Nanobody mutations against a cyclic di-GMP-binding protein

The site on this cyclic diguanosine monophosphate-binding protein from Pseudomonadota poses a problem of mixed chemistry. Its strands expose leucine and methionine side chains, while the surrounding loops are rich in glutamate. A binder has to cover the greasy patches without burying charges that have no partner.

Target sequence: MDNKINRRRFTRLPLEMQADLTTSKDRYTVTVLDVSLHGVLLMQPEQMEPLIGEAARVDLALSEEVTIQMPVTIVHAEEGLLGCEVRAIDVESLAHLRRMLELNLGDTTLVERELVQLLEKQQ

Starting nanobody: DVQLVESGGGLVQAGGSLRLSCAASGFTISDSLMYWGRQAPGKGREWVSGISGRRGYTAYASSVKGRFTISRDNAKNTLYLQMNNLKPEDTALYYCVKIEVGFDGGGGGYPSFSYWGQGTQVTVSS

Predicted complex (target, then binder):
């Protein structure tokens, strides 16, 4: 039994960029509102009927050469928003996500601390 | 200190148009995630259209896409909903919402809480 789960907070970067959301049924262009090492918040795409617990993937194209691929679970779907929890992300995408957060938040120590917290959960 | 005051509702024939306004105070709308919602009598609340903060990306419920346009005037700190080709099923109390998101680093992607206006009634006759 997990007896002492500290709620860990991950700093969210307001991002406001377009991305792709791929579900088992379809692919949507979505607006990413913010992102952290553990989560991403989206404006719900038109004509999508989300299911809580549904697996999906968010693809953030940072440049022509760099795309962050984030496997997610939809954990919240209210008020026109999709709250997504990032799942087992591959090492390459994680490195790009870390770099994006460091460059935009301007606090490499904060991001490093949060990365350590995330990796401790995945061990 | 956050206040949202909707106006522009009324009675209109099917096929007509209305423009709703939401005058905001206590915060800057260009920094905030906002949306229009509606509630018909005896029905649950329905999200209608949203606009992101600084970049102003918009999204629409499928029931209103192509007929409604969300916009804002940052100088007047006012959010708008232009409603065209209105249908009887659009009859509802329309309200604007400010969403507070991602305040000090929450886990997972979720809103933290919302501020609501009192709403403005739109009635579409057949």
């Amino acid at each position: 039994m997990d007896n002492k789960i500290n709620r860990r907070r991950f700093t969210r970067l307001p991002l406001e960029m377009q991305a792709d959301l791929t579900t088992s049924k379809d692919r949507y262009t979505v607006t990413v509102l913010d992102v952290s090492l553990h989560g991403v918040l989206l404006m719900q795409p038109e004509q999508m009927e989300p299911l809580i617990g549904e697996a999906a993937r968010v693809d953030l194209a940072l440049s022509e050469e760099v795309t962050i691929q984030m496997p997610v679970t939809i954990v919240h779907a209210e008020e026109g928003l999709l709250g997504c929890e990032v799942r087992a992300i591959d090492v390459e995408s994680l490195a790009h996500l870390r770099r994006m957060l460091e460059l935009n938040l301007g606090d490499t120590t904060l991001v490093e601390r949060e990365l350590v917290q995330l990796l401790e959960k995945q061990q | 200190d956050v206040q949202l005051v909707e106006s522009g509702g009324g009675l209109v024939q099917a096929g007509g148009s209305l423009r709703l306004s939401c005058a905001a105070s206590g915060f800057t709308i260009s920094d905030s995630l906002m949306y229009w919602g509606r509630q018909a009598p005896g029905k649950g609340r329905e999200w209608v259209s949203g606009i992101s903060g600084r970049r102003g990306y918009t999204a629409y419920a499928s029931s209103v896409k192509g007929r409604f346009t969300i916009s804002r005037d940052n100088a007047k700190n006012t959010l708008y909903l232009q409603m065209n080709n209105l249908k009887p099923e659009d009859t509802a109390l329309y309200y604007c919402v400010k969403i507070e998101v991602g305040f000090d680093g929450g886990g997972g992607g979720y809103p933290s809480f919302s501020y609501w206006g009192q709403g403005t009634q739109v009635t579409v006759s057949s």

All structures here are computed, and every effect on binding is estimated from those models rather than measured. Residues are numbered sequentially along each chain, not by an antibody scheme. Each round mutates the running best and is compared with it.

Round 1. With tyrosine in place of Gly106 and alanine in place of Gly108, both in CDR3, predicted binding is much stronger. The glycines only graze the target, whereas Tyr106 rests against the target's Glu85 and Ala108 against its Gly83 and Cys84. Added surface and a less flexible loop may both help, though neither mutation can be credited alone. Both are carried forward.

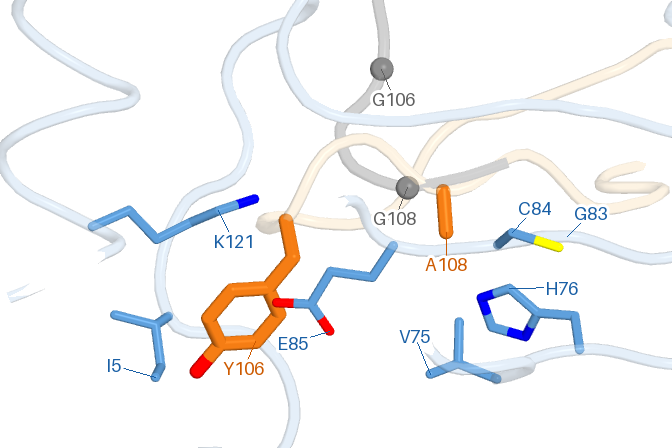
Tyrosine and alanine in place of Gly106 and Gly108 near the target's Gly83, Cys84 and Glu85, with old side chains gray, new ones orange and target residues blue. These views use one predicted model apiece and draw its polar contacts as dashes; the description keeps to bonds found in a majority of the models.

Round 2. Aspartate in place of Arg55 in CDR2, with histidine in place of Pro111 in CDR3, makes predicted binding much weaker. Arg55 lies against the target's Glu16, hydrogen-bonding through its backbone, and Pro111 contacts the target's Glu78, Glu79 and Leu81. The variant has no reliable pose. An acid beside Glu16 could be repelled, but losing the proline could matter as much.

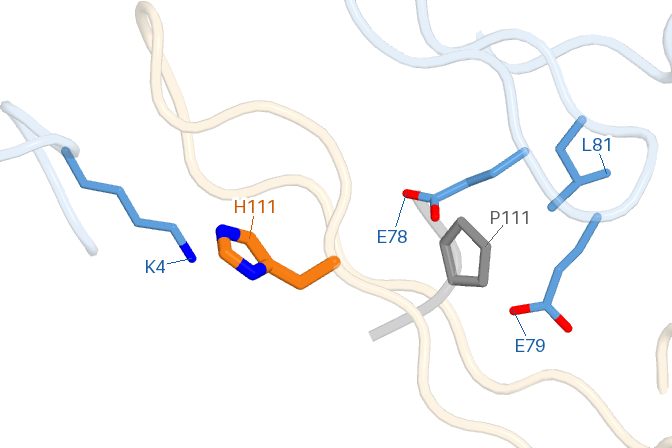
Histidine in place of Pro111, laid onto the earlier pose, near the target's Glu78, Glu79 and Leu81.

Round 3. Arginine in place of Gly53 in CDR2 gives stronger predicted binding. The glycine offers just a backbone hydrogen bond to the target's Glu16. Arginine keeps it, adds salt bridges to the target's Glu16 and Asp34, and hydrogen-bonds to the backbone of the target's Leu33. Its long, positive side chain appears well matched to these acids, and it joins the running best.

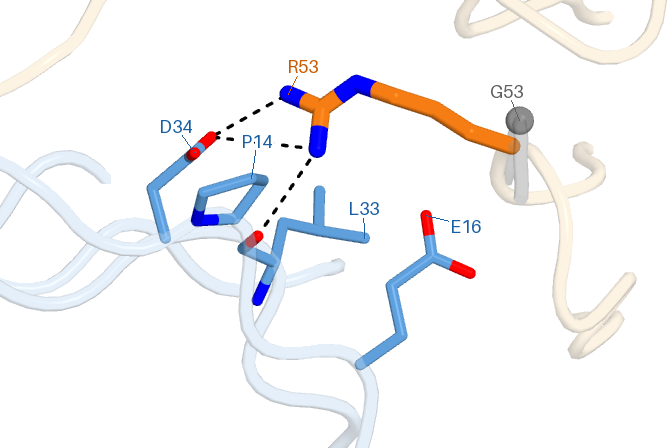
Arginine in place of Gly53, with the target's Pro14, Glu16, Leu33 and Asp34.

Round 4. Tyrosine in place of Pro111 weakens predicted binding. The proline's contacts with the target's Glu78, Glu79 and Leu81 give way to no consistent contact, and the binder's Tyr106 and Ala108 lose their hold on the target's Glu85 and Cys84. The proline probably helps shape CDR3, which would also fit round 2.

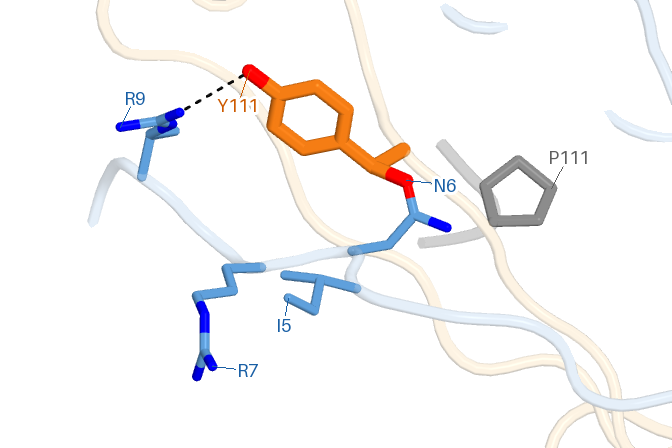
Tyrosine in place of Pro111, with the old binder laid onto the new pose, near the target's Ile5, Asn6, Arg7 and Arg9.

Round 5. Predicted binding is weaker with methionine in place of Arg53 and leucine in place of Tyr110 in CDR3. Methionine touches the target's Glu16 and keeps the backbone hydrogen bond, but cannot form salt bridges. Leucine meets the target's His76 as tyrosine does, while the binder's Tyr57 loses the target's Met17. The missing charge is the likelier cause, although it is not isolated here.

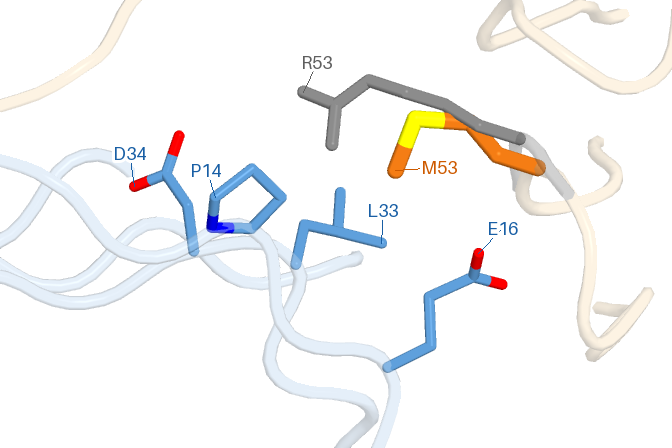
Methionine in place of Arg53, with the target's Pro14, Glu16, Leu33 and Asp34.

Round 6. Tyrosine in place of Ser52 in CDR2 leads to weaker predicted binding. Serine hydrogen-bonds to the target's Glu16; tyrosine instead reaches the target's Leu33, Met43 and Leu81 and bonds to the backbone of its Glu79. The pose shifts. The binder's Arg53 and Tyr57 gain hydrophobic contacts, but its Leu33 in CDR1 leaves the target's leucines and its Tyr35 loses a hydrogen bond to Glu79. The new packing seems not to repay what it displaces.

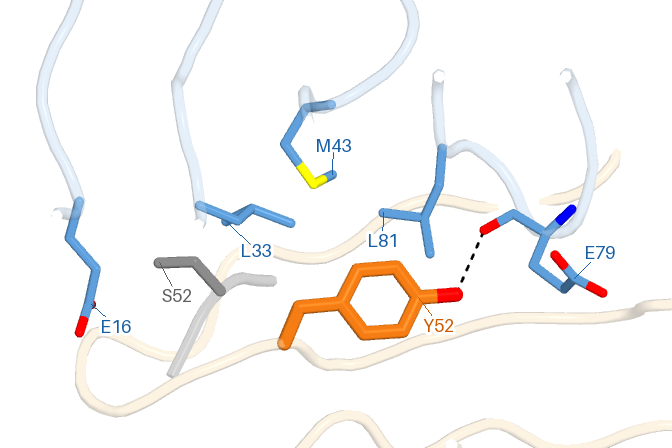
Tyrosine in place of Ser52, with the target's Glu16, Leu33, Met43, Glu79 and Leu81.

Round 7. Asparagine in place of Ser52 leaves predicted binding far weaker. No dependable pose emerges, so there are no new contacts to inspect. Asparagine can donate hydrogen bonds too, so reaching the target's Glu16 may depend on serine's small size and particular geometry.

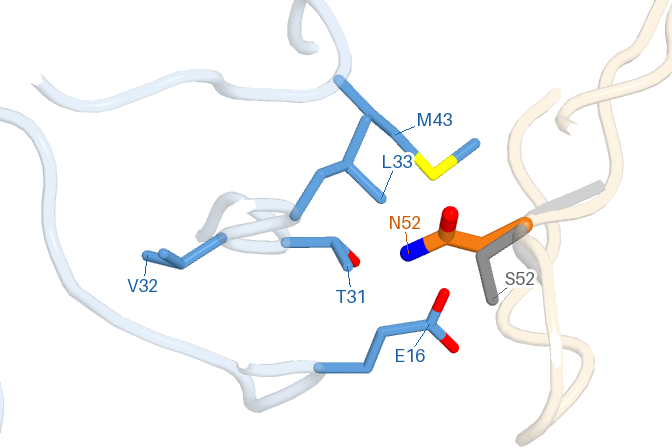
Asparagine in place of Ser52, laid onto the earlier pose, near the target's Glu16, Thr31, Leu33 and Met43.

Round 8. With alanine in place of Gly56 in CDR2, predicted binding is about the same. Either residue only brushes the target's Glu16, so the methyl group apparently has little to act on. The running best keeps glycine.

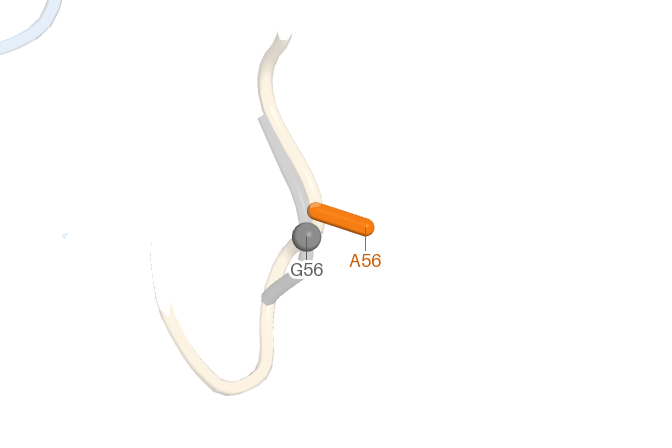
Alanine in place of Gly56, with no target residue close enough to be drawn.

Round 9. Glutamate in place of Arg54 in CDR2 hardly changes predicted binding. Both make only marginal contact with the target's Glu16, which may be why even a charge reversal is tolerated next door to Arg53. Arg54 stays.

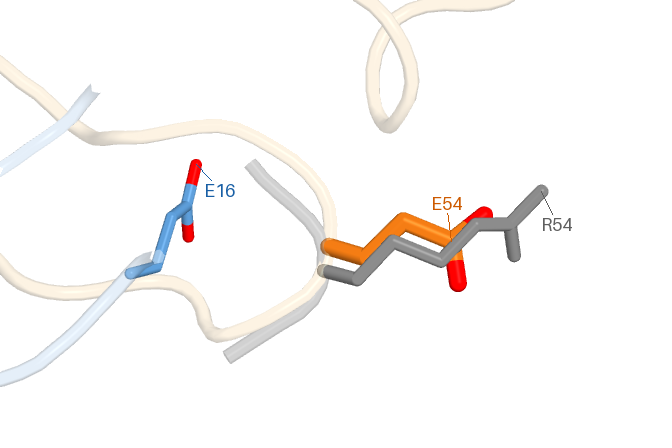
Glutamate in place of Arg54, with the target's Glu16.

Round 10. Alanine in place of Gly50 in CDR2 results in weaker predicted binding. Glycine skims the target's Met43, while alanine meets the target's Leu33 in a different pose. There may be no room for even a methyl group in the earlier arrangement.

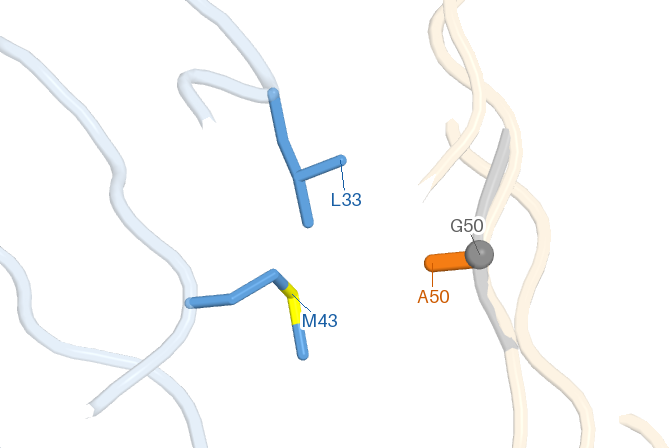
Alanine in place of Gly50, with the old binder laid onto the new pose, near the target's Leu33 and Met43.

Round 11. Phenylalanine in place of Ile51 in CDR2 and proline in place of Tyr106 make predicted binding much weaker. Ile51 scarcely reaches the target's Met43, and phenylalanine finds no stable contact. Pro106 meets the target's Asn6 rather than Glu85. As the pose shifts, the binder loses the salt bridge from Arg53 to the target's Glu16 and the hydrogen bond from Asp104 to the target's His76. Either mutation could be distorting its loop.

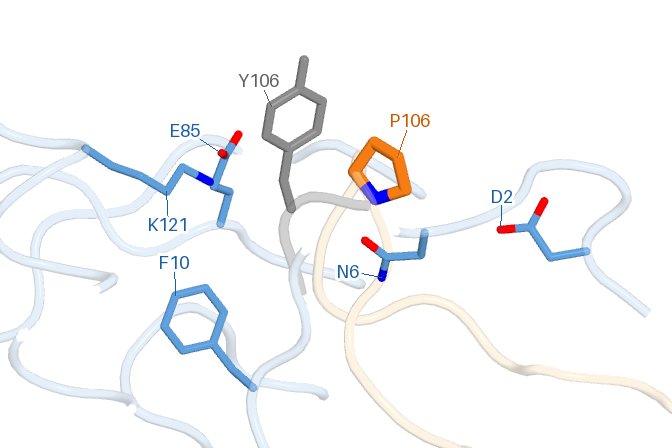
Proline in place of Tyr106, with the target's Asn6, Phe10 and Glu85.

Round 12. Predicted binding is far weaker with tyrosine in place of Ile51 and lysine in place of Ser52. The complex has no trustworthy pose. Lysine might seem a natural partner for the target's Glu16, but it is much longer than the serine that bonds there. Crowding by either new residue is plausible.

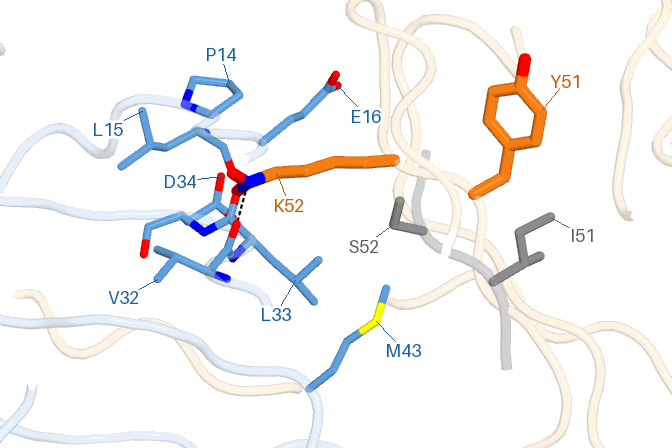
Tyrosine and lysine in place of Ile51 and Ser52, with the target's Glu16, Leu33, Asp34 and Met43.

Round 13. Lysine in place of Gly105 in CDR3 leaves predicted binding essentially unchanged. Glycine grazes the target's Arg9 and Phe10, and lysine only Phe10, suggesting that the side chain stays mostly in solvent. It is not carried forward.

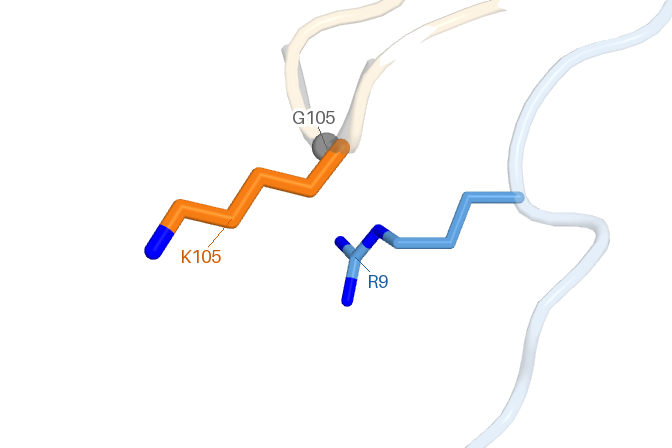
Lysine in place of Gly105, with the target's Arg9.

Round 14. Threonine in place of Gly107 in CDR3 sharply weakens predicted binding. Glycine lightly touches the target's Phe10, Ser36, His38 and Gly39. Threonine reaches the target's Val75, but the binder's Asp104, Ala108 and Pro111 lose contact with the target's His76, Cys84 and Glu78, respectively. The loop may need glycine's lack of bulk or its backbone freedom.

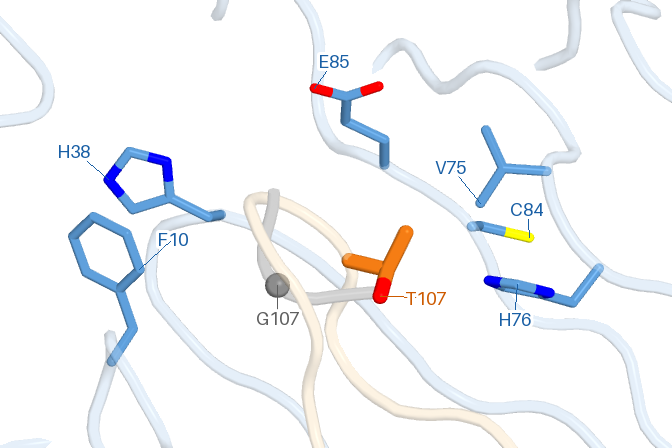
Threonine in place of Gly107, with the target's Phe10, His38, Val75, His76 and Cys84.

Round 15. Arginine in place of Phe103 and glycine in place of Tyr110, both in CDR3, give weaker predicted binding. The aromatic rings lie against the target's Arg12 and His76, respectively, and their replacements barely reach these residues. The binder's Leu33 also loses the target's Leu81. Lost packing and repulsion between arginines are both possible causes.

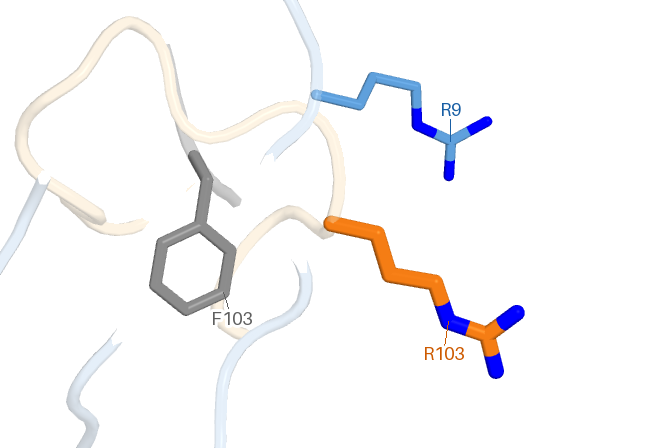
Arginine in place of Phe103, with the old binder laid onto the new pose, near the target's Arg9.

Round 16. With proline in place of Ile51, predicted binding is much weaker. No credible pose is found, which isoleucine's faint contact with the target's Met43 does not explain. Ile51 probably supports CDR2 from within, a role that would also fit rounds 11 and 12.

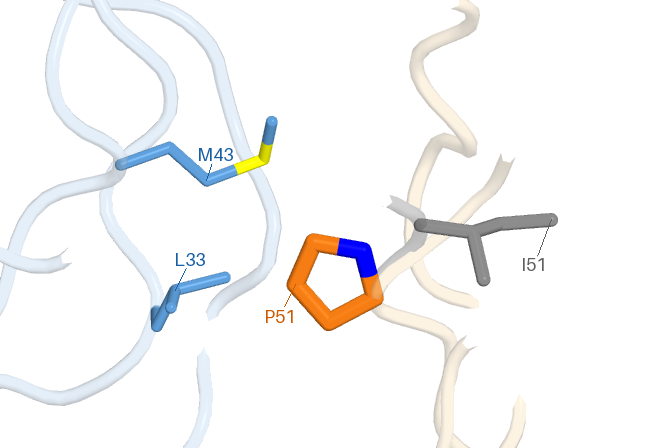
Proline in place of Ile51, with the target's Leu33 and Met43.

Round 17. Isoleucine in place of Phe103 and lysine in place of Gly109 in CDR3 yield far weaker predicted binding. Ile103 meets the target's Asn6 instead of Arg12. Gly109 skims the target's Leu41, His76 and Gly83, whereas lysine holds no lasting contact. The pose shifts, and the binder's Leu33, Tyr57 and Asp104 lose the target's Leu81, Met17 and His76, respectively. Lysine may be too bulky here, but the two effects cannot be separated.

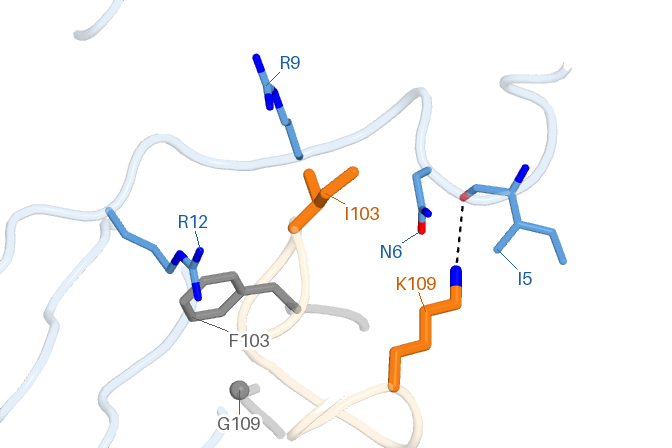
Isoleucine and lysine in place of Phe103 and Gly109, with the old binder laid onto the new pose, near the target's Asn6, Arg9 and Arg12.

The overall best is the design from round 3, carrying Arg53, Tyr106 and Ala108. Its predicted binding is much stronger than that of the starting nanobody, and its interface is modelled with confidence.

Final nanobody: DVQLVESGGGLVQAGGSLRLSCAASGFTISDSLMYWGRQAPGKGREWVSGISRRRGYTAYASSVKGRFTISRDNAKNTLYLQMNNLKPEDTALYYCVKIEVGFDGYGAGYPSFSYWGQGTQVTVSS

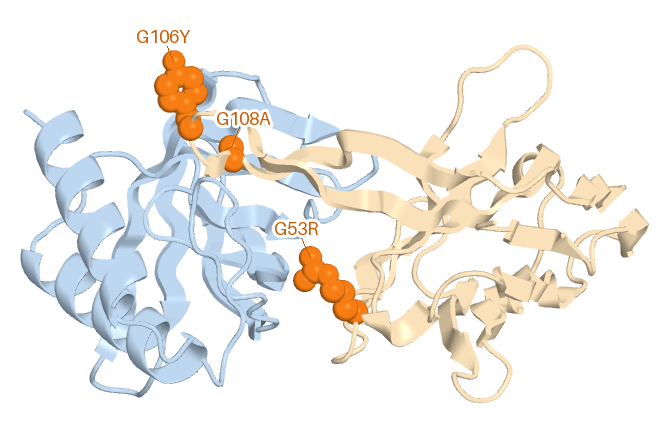
The final complex, with the target pale blue, the binder pale orange and side chains that differ from the start as orange spheres.

Against this target, the predictions favor a CDR2 that meets Glu16 with a small hydroxyl at binder position 52 and reaches both Glu16 and Asp34 with arginine at 53. In CDR3 they favor Tyr106 and Ala108, as a pair, against the target's Glu85 and Cys84, and Pro111 against its Glu78, Glu79 and Leu81. The aromatics at 103 and 110 seem worth keeping, though neither is changed alone.

The modelled interface also rests on binder residues that are never mutated. Leu33, Ile99 and Val101 cover the target's leucines, Tyr35 and Ser114 hydrogen-bond to its Glu79, Asp104 bonds to its His76, and Lys65 pairs with its Glu46.

The predictions argue against side chains at the binder's Gly50 and Gly107, and possibly Gly109, against larger residues at 52, and against disturbing Ile51. Positions 54, 56 and 105 tolerate the mutations tried but gain nothing. New contacts appear useful only when the existing ones stay in place.